# Designing a minibinder against YbdO

The target is YbdO, a LysR-family transcriptional regulator from Klebsiella pneumoniae.

Target sequence: MIYGPPLFCSVNSHVMINQLCHQANLQIEHHNLTTTESAEELLAYRQADLVFTRMPITNRATICQPYQTVQTLAVCRAGHPRRETLTSVESLAQEFFTHYITNDPVIQRVQQSSIAWLNPRNIAFRSDSFMTILNMINKTDLIGFLPSYLYDFISPTMQLHAINIDNLFPDITIYINYHHASSQNHFLTELITILMNDREASRPQFNHSE

Starting binder sequence: NRREELEKIFEESEQEVLELMYKLAQNFAEQFKKAKDPKERIKVLKEMLAMRSFGDEKFMEMMQEHLEEVLEEEAQ

The two are predicted to dock like this:
Amino acid sequence: MIYGPPLFCSVNSHVMINQLCHQANLQIEHHNLTTTESAEELLAYRQADLVFTRMPITNRATICQPYQTVQTLAVCRAGHPRRETLTSVESLAQEFFTHYITNDPVIQRVQQSSIAWLNPRNIAFRSDSFMTILNMINKTDLIGFLPSYLYDFISPTMQLHAINIDNLFPDITIYINYHHASSQNHFLTELITILMNDREASRPQFNHSE
Amino acid sequence: NRREELEKIFEESEQEVLELMYKLAQNFAEQFKKAKDPKERIKVLKEMLAMRSFGDEKFMEMMQEHLEEVLEEEAQ
């Protein structure tokens, strides 16, 4: 069974479980976490085989490894009239922004990190619907913020320009966690190997100047 | 006035947002269908899992339905 934060949505379809069970001979079930303490309890009571967390689990019975680094990108529509001049925090700070309303504390922390340069009066549109935020970015000159994996997901469908400014937001680390005794489970070890190899072959970070 | 312009865009956006959700779900299902290797399919499914943080229930239902359609076609 696999548990994770909202950044790693569930493998919960009967069909997806059949594909993974054929390859790795495992049953995978996803449940939303309510707290980081829940992640430790799920592993300790063997209610989960793998847990993804945004904070490390430090108890001695748990193996915790960095899994993936997530960047937050500033984006605008491809036709933004000032697109070619958005090259510094100073130029970006003159724009107007969307704001995604969320209860996710990790996303809230990333949003809060912008307070040093983003004037709250320049937030022109707020929504708790992320798809509405994306549509607004595409239809206007408003600037939005996306995690790098989401930008990659939408790029084949929607042409957004990633604004190339180094160190605009802090990175988020995702950790993979499992019980130490599970190291002897051959099928779980194979799944972990597949997941860790995918991480190493993951997309380039957008903090490179291209 | 910018506020009035944004309010008009938002008021007219419901159908556009649904079309965006549908197009994203279609593209996901196409990527899954192209990924014949189980390791590549796990990679594509990881992307679906990552969308749970930002997708609403309607979008996640669309993604699941398109995925099930691909797998039903393959079972025939």
């Amino acid at each position: 069974m696999i548990y994770g934060p909202p950044l790693f949505c569930s493998v919960n379809s009967h069909v997806m479980i059949n594909q993974l069970c054929h390859q790795a001979n495992l049953q995978i079930e996803h449940h939303n976490l309510t707290t980081t303490e829940s992640a430790e309890e799920l592993l300790a009571y063997r209610q989960a085989d793998l847990v993804f967390t945004r904070m490390p689990i430090t108890n001695r019975a748990t193996i915790c490894q960095p899994y993936q680094t997530v960047q937050t990108l500033a984006v605008c529509r491809a036709g933004h009239p000032r697109r070619e001049t958005l090259t510094s925090v100073e130029s970006l700070a003159q724009e107007f922004f969307t704001h995604y309303i969320t209860n996710d504390p990790v996303i809230q922390r990333v949003q809060q990190s912008s307070i040093a340069w983003l004037n709250p009066r320049n937030i022109a549109f707020r929504s708790d619907s992320f798809m509405t935020i994306l549509n607004m970015i595409n239809k206007t000159d408003l600037i939005g913020f996306l995690p790098s994996y989401l930008y990659d997901f939408i790029s084949p469908t929607m042409q957004l320009h990633a604004i190339n400014i180094d160190n605009l937001f802090p990175d988020i680390t995702i950790y993979i966690n499992y019980h130490h005794a599970s190291s002897q489970n051959h099928f779980l070890t194979e799944l972990i190997t597949i997941l860790m190899n995918d991480r190493e072959a993951s997309r380039p970070q957008f903090n490179h100047s291209e | 006035n910018r506020r009035e312009e944004l309010e008009k865009i938002f008021e007219e956006s419901e159908q556009e947002v649904l079309e965006l959700m549908y197009k994203l779900a279609q593209n996901f299902a196409e990527q899954f269908k192209k990924a014949k290797d189980p390791k590549e399919r796990i990679k594509v499914l990881k992307e679906m899992l990552a969308m749970r943080s930002f997708g609403d229930e309607k979008f996640m239902e669309m993604m699941q339905e398109h995925l099930e359609e691909v797998l039903e076609e393959e079972a025939q």

Nothing here was measured in a lab: the structures are computed, and every outcome is a prediction.

## The binder's helices and the target's aromatic residues

Round 1 combines F28R, M63V and L67D, and the variant is a far poorer predicted binder. In the starting design, F28 on helix 1 and M63 on helix 3 both rest against the target's F153, while L67 meets the target's M16. The variant has no reliable placement, so its contacts cannot be read. Charging two hydrophobic positions and shortening a third plausibly removes too much nonpolar surface.

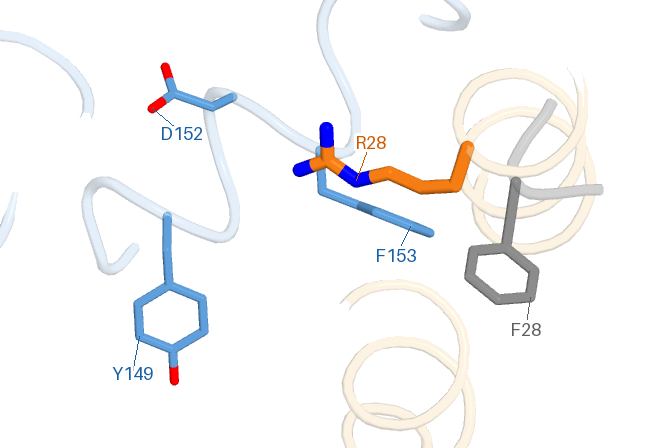
F28R is laid onto the earlier pose near target Y149, D152 and F153, with the old side chain gray, the new one orange and target residues blue. Throughout, dashed lines are the polar contacts of just the one model drawn; some don't hold up in repeat predictions, and the text doesn't count them.

Round 2 makes L49A and F54Y on helix 2, and the result comes out ahead in the prediction. Binder L49 lay against the target's F8, whereas alanine only grazes that region. Y54 keeps the phenylalanine's contacts with target Y100, I107, F130, P147 and L150, though not Y149, and binder S53 gains a backbone hydrogen bond to target Y100. Tyrosine preserves the ring that this hydrophobic pocket seems to suit, but either substitution could explain the gain. Both enter the best design so far.

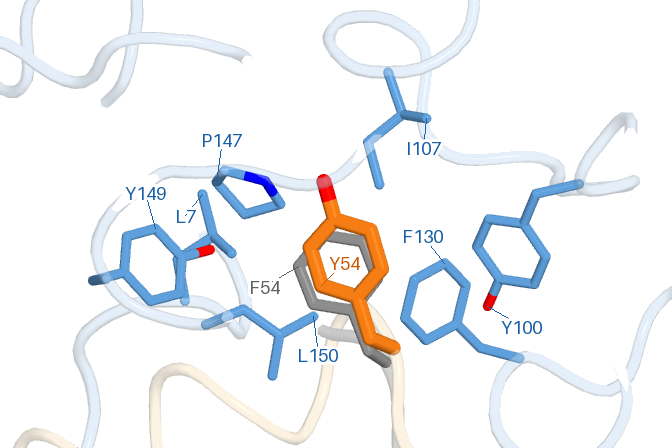
F54Y is shown among target Y100, I107, F130, P147, Y149 and L150.

Round 3 tries R41K and S53W, which together fall far behind in the prediction. Binder position 41 has no lasting contact with either side chain. S53 formed hydrogen bonds to the backbone of target L7 and, through its own backbone, to target Y100. Tryptophan trades these for packing against target P5, L7, R54 and I174. The binder shifts, and its K43 loses a salt bridge to target D198, suggesting that the large ring is accommodated here at a cost elsewhere.

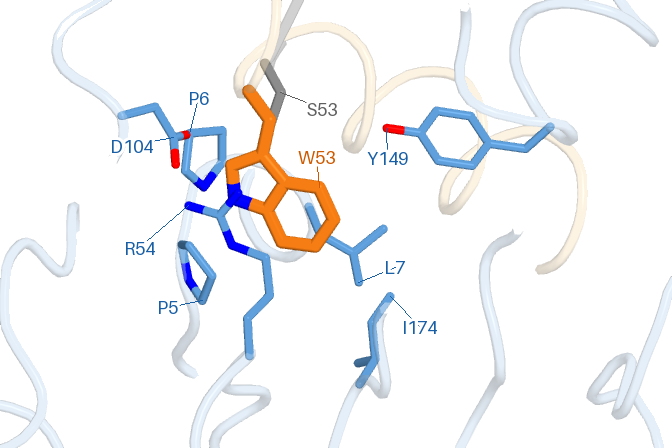
S53W is shown with target P5, P6, L7, R54 and I174.

## Binder positions 16 and 53

Round 4 brings E5Q, E16Q and Q64R, giving a much poorer predicted binder. Binder positions 5 and 64 have no stable hold on the target before or after. E16, on helix 1, made a hydrogen bond to target N135 and a salt bridge to target K139. Glutamine has nearly the same shape and keeps the hydrogen bond, but without a charge it cannot keep the salt bridge. That is the likeliest cause, although it is not tested alone.

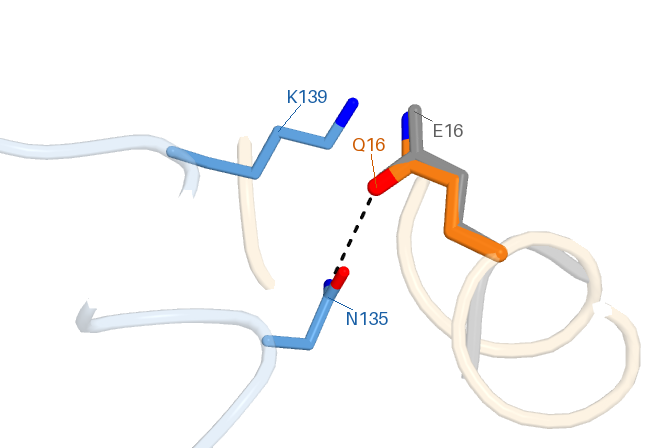
E16Q is shown beside target N135 and K139.

Round 5 pairs E16Q with S53W, and the pair comes out far behind in the prediction. Binder Q16 again holds target N135 without the salt bridge to K139. Binder W53 replaces the serine's hydrogen bonds with packing on target P5, P6, R54 and I174. The pose moves, separating binder L24 from target F153 and breaking the salt bridge between binder K43 and target D198. Either substitution could contribute.

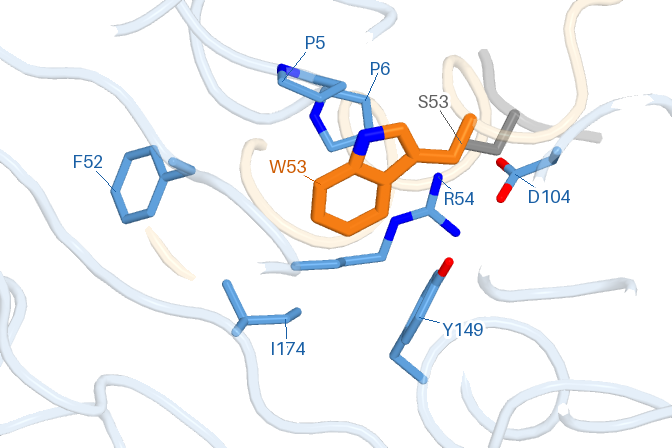
S53W is shown near target P5, P6, F52, R54 and I174.

Round 6 combines N27A, A50M and S53W, and this variant is a better predicted binder. Binder position 27 stays marginal, with alanine just brushing target T157. Where binder A50 touched only target Y149, methionine also reaches Y67 and I174, and its backbone forms a hydrogen bond to Y149. Binder W53 now lies against target F52, R54 and I174, and the overall pose holds. The same tryptophan appeared in two variants that fell far behind, so its effect seems to depend on its company. Perhaps M50 helps it settle toward target F52 and away from P5. All three substitutions are carried forward.

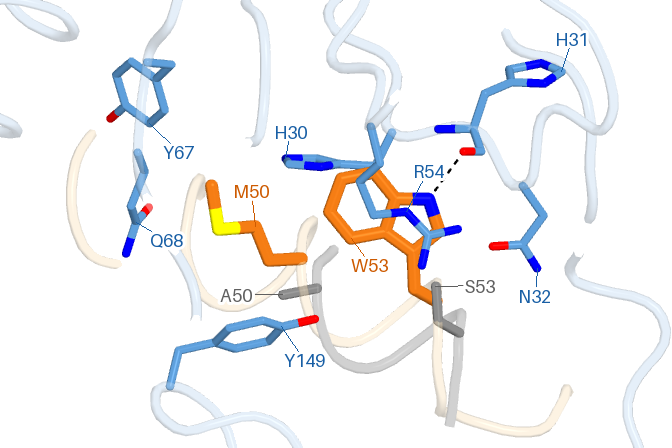
S53W and A50M are shown with target H30, N32, R54, Y67, Q68 and Y149.

## Helix 2 and the loop that follows it

Round 7 introduces E47L, G55M and Q64R, and the prediction puts this design ahead. Neither E47 nor G55 of the binder had a persistent contact. Now L47 packs against target F153, and M55, in the loop, covers target F130 and M131. Binder R64 gives up the glutamine's contact with target V11. Placing nonpolar side chains next to nonpolar target surface is a reasonable explanation for the gain. All three join the best design so far, and the presence of Q64R here makes it a less likely culprit in round 4.

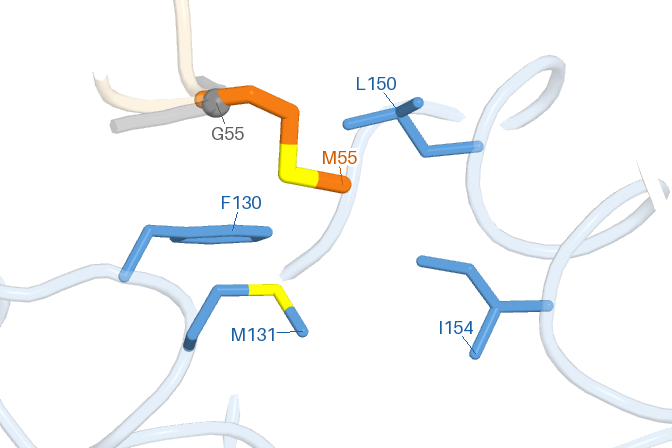
G55M is shown with target F130, M131, L150 and I154.

Round 8 makes K46Y, M55L and L67F, producing a far poorer predicted binder. Binder K46 did several jobs, packing on target Y67 and L195, hydrogen bonding to Y67 and forming a salt bridge with D198. Tyrosine finds target F52, Y67, Q68 and I174 but cannot pair charges. The pose shifts, and binder I42 leaves target L191 and I194. Meanwhile the shorter, branched L55 only skims target F130 and M131, and binder position 67 stays clear of the target. The losses at both 46 and 55 may matter.

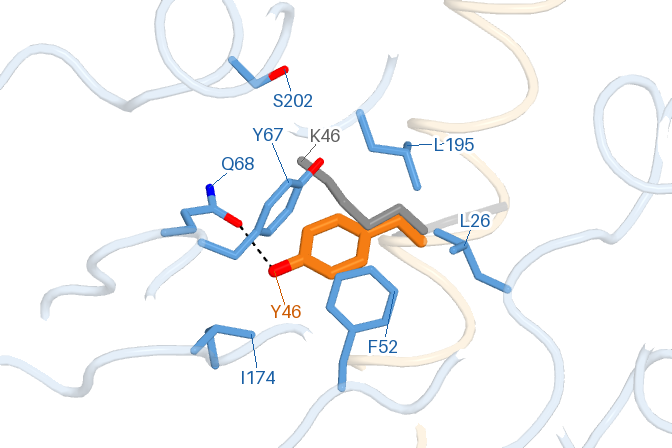
K46Y is shown among target F52, Y67, Q68, I174 and L195.

Round 9 tests M50W with L67T, and the prediction is about level with the best design so far. Binder W50 keeps the methionine's contacts with target Y149 and I174, including the backbone hydrogen bond, and adds F52, Y67 and Q68. Binder position 67 remains out of contact. The site appears to have room for a large ring, but touching more residues brings no evident benefit, and neither substitution is kept.

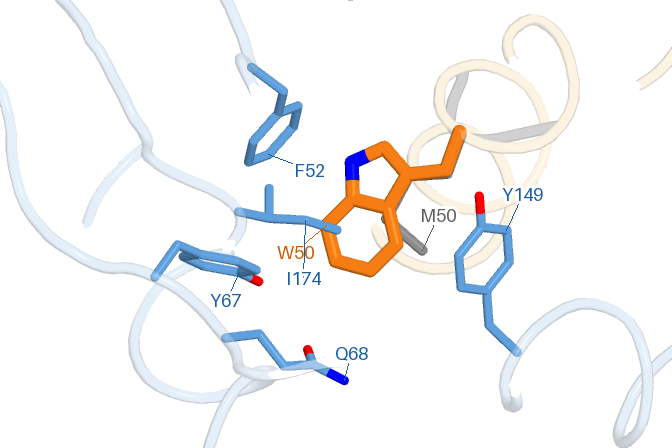
M50W is shown with target F52, Y67, Q68, Y149 and I174.

## Along helix 1

Round 10 applies L24V, A27K and E74M, and the variant lands far behind in the prediction. Binder L24 spanned target M131, F153, I154 and T157, while the shorter valine reaches only I154. Binder K27 still touches target F153, and binder position 74 touches nothing consistently. The salt bridge from binder E16 to target K139 also disappears. Underfilling the hydrophobic patch at 24 is a plausible cause, though the lysine may add to it.

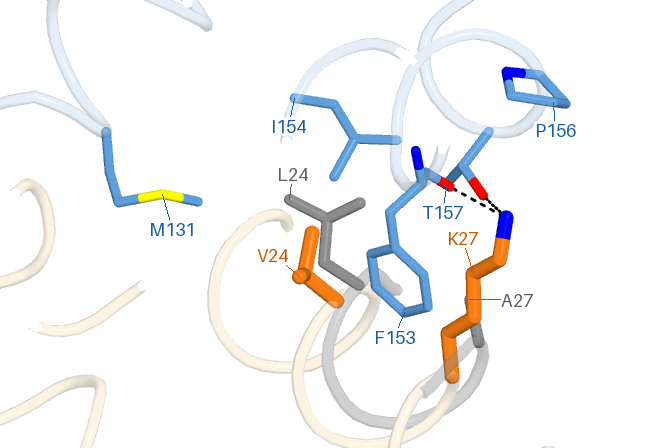
L24V and A27K are shown against target M131, F153, I154 and T157.

Round 11 combines A27M with K43E on helix 2, and the result is a poorer predicted binder. Binder M27 keeps target F153 and adds T157. At binder position 43, however, a salt bridge to target D198 gives way to two negative charges close together. Binder K46 loses its own bridge to D198, although binder K39 picks one up. Repulsion probably outweighs any help from the added packing.

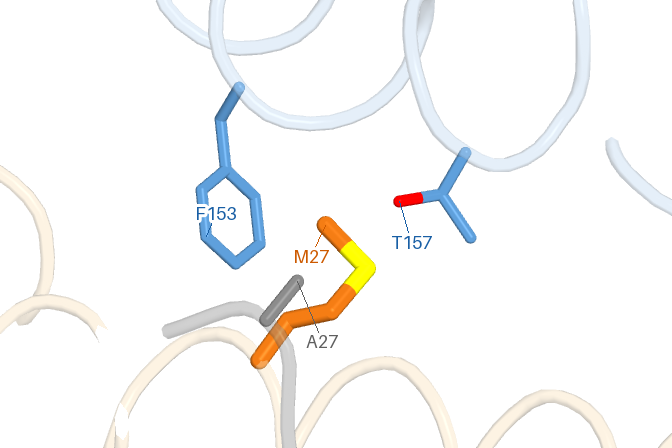
A27M is shown beside target F153 and T157.

Round 12 makes S13K and E74A, which come out far behind in the prediction. Binder S13 only brushed target N135, and E74 had no regular partner. No trustworthy pose emerges, so contacts cannot explain the result. One guess is that a long, positive lysine fits badly near target N135 and K139.

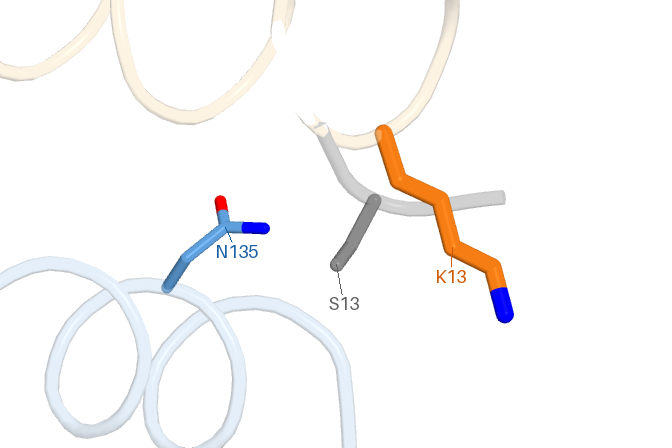
S13K is shown near target N135.

Round 13 brings I9W, S13H and E16D, and this design is a poorer predicted binder. Binder W9 packs on target M136 as isoleucine did, and H13, like serine, hardly meets target N135. Binder D16, a carbon shorter than glutamate, retains the salt bridge to target K139 but loses the hydrogen bond to N135. Binder L6 also leaves target T140 and L142. With the glutamine variants, this suggests that position 16 needs both charge and reach, though the added bulk at 9 and 13 could also be responsible.

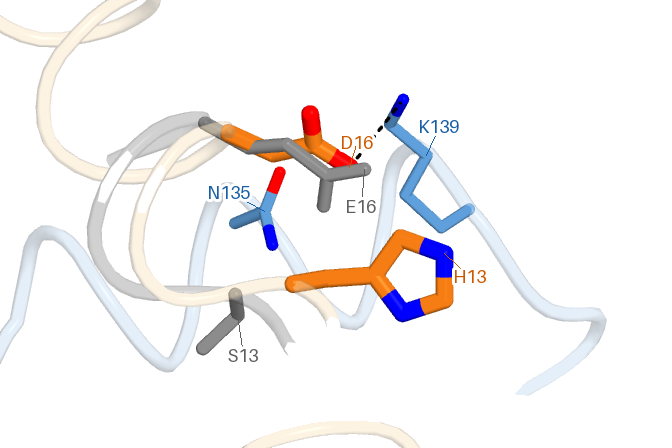
E16D and S13H are shown with target N135 and K139.

## Helix 2 and the binder's N-terminus

Round 14 tries M50E and W53P, and the prediction places the variant behind. Binder E50 keeps its contacts with target Y149 but loses I174. Proline gives up the tryptophan's packing on target F52, T53, R54 and I174, instead touching N32 and making a backbone hydrogen bond to Y100. Both positions thus withdraw from target I174. A charge in a largely nonpolar site and a proline that may strain the helix are both plausible costs.

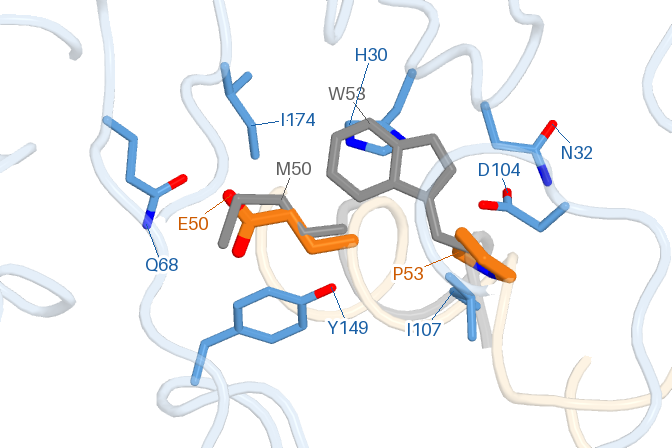
W53P and M50E are shown with target H30, N32, Y149 and I174.

Round 15 pairs R2L with K23E, and predicted binding is essentially unchanged. Binder L2 rests on target F96 just as arginine did, while binder position 23 only grazes target T157 with either charge. These peripheral positions seem tolerant, and the best design so far stays as it is.

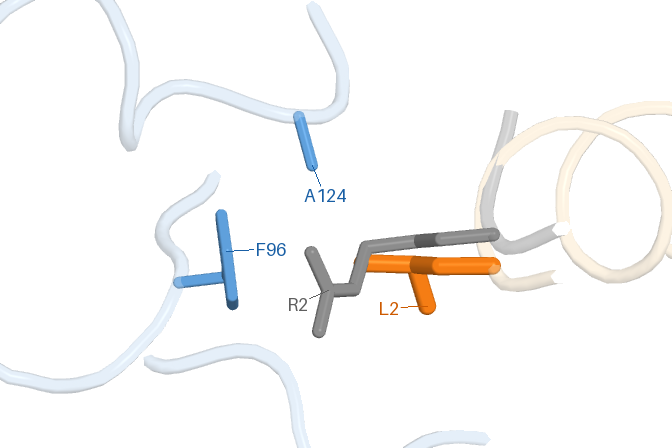
R2L is shown near target F96 and A124.

Round 16 makes L47Q, A49L and M55G, giving a poorer predicted binder. The polar Q47 scarcely touches target F153, where leucine had packed, and G55 has no side chain to cover target F130 and M131. Binder L49 gains packing and a backbone hydrogen bond at target H30, apparently too little to compensate. This fits the reading of round 7 that nonpolar side chains help at 47 and 55, without separating their contributions.

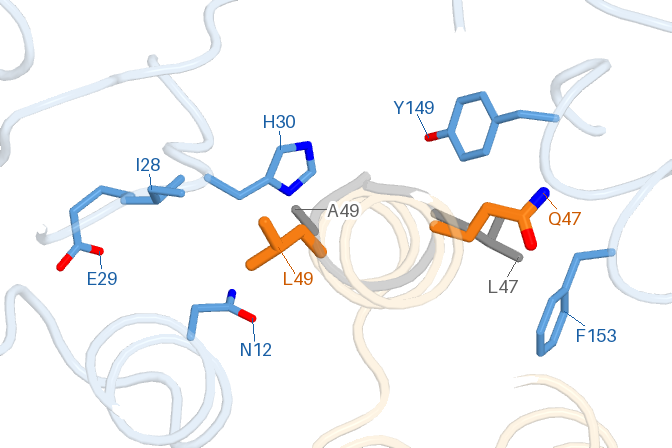
A49L and L47Q are shown with target H30, Y149 and F153.

## The whole interface

The best design overall comes from round 7 and carries N27A, E47L, L49A, A50M, S53W, F54Y, G55M and Q64R. It is a far better predicted binder than the starting design, and its interface is modelled with confidence.

Final binder sequence: NRREELEKIFEESEQEVLELMYKLAQAFAEQFKKAKDPKERIKVLKLMAMMRWYMDEKFMEMMREHLEEVLEEEAQ

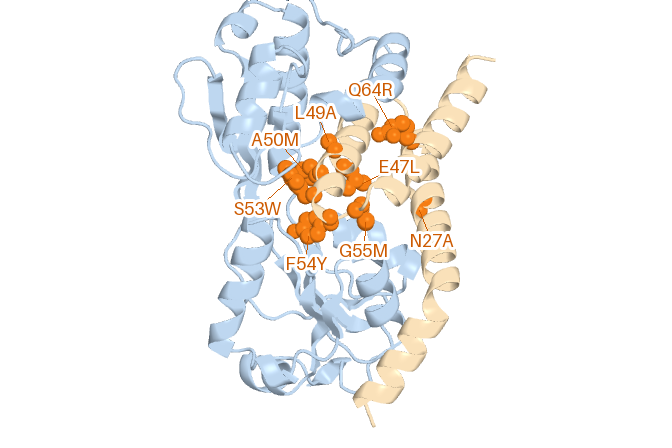
The final complex has the target in pale blue and the binder in pale orange, with side chains that differ from the start as orange spheres.

The predictions favor broad hydrophobic coverage of the target's F130, M131, L150, F153 and I154. The binder supplies it with leucines at 20, 24 and 47, phenylalanine at 28, and methionines at 21, 51 and 55. An aromatic ring at binder 54 sits among target I107, F130, P147 and L150. Methionine or tryptophan at binder 50 covers target Y149 and I174, and W53 lies alongside, favored only in the combination that brought in M50. Farther out, nonpolar binder residues 6, 9 and 10 meet the target around F125, M136 and L142, and binder I42 meets target L191, I194 and L195.

The predictions also favor matched charges around this core: glutamate at binder 16 for target N135 and K139, and lysines at binder 43 and 46 for target D198. They disfavor variants that remove those charges, put an acid next to target D198, shorten binder residue 24 or 55, place polar or charged side chains at 28, 47 or 50, or enlarge the serine at 13. Because every round changes several residues, these preferences are inferences from combinations.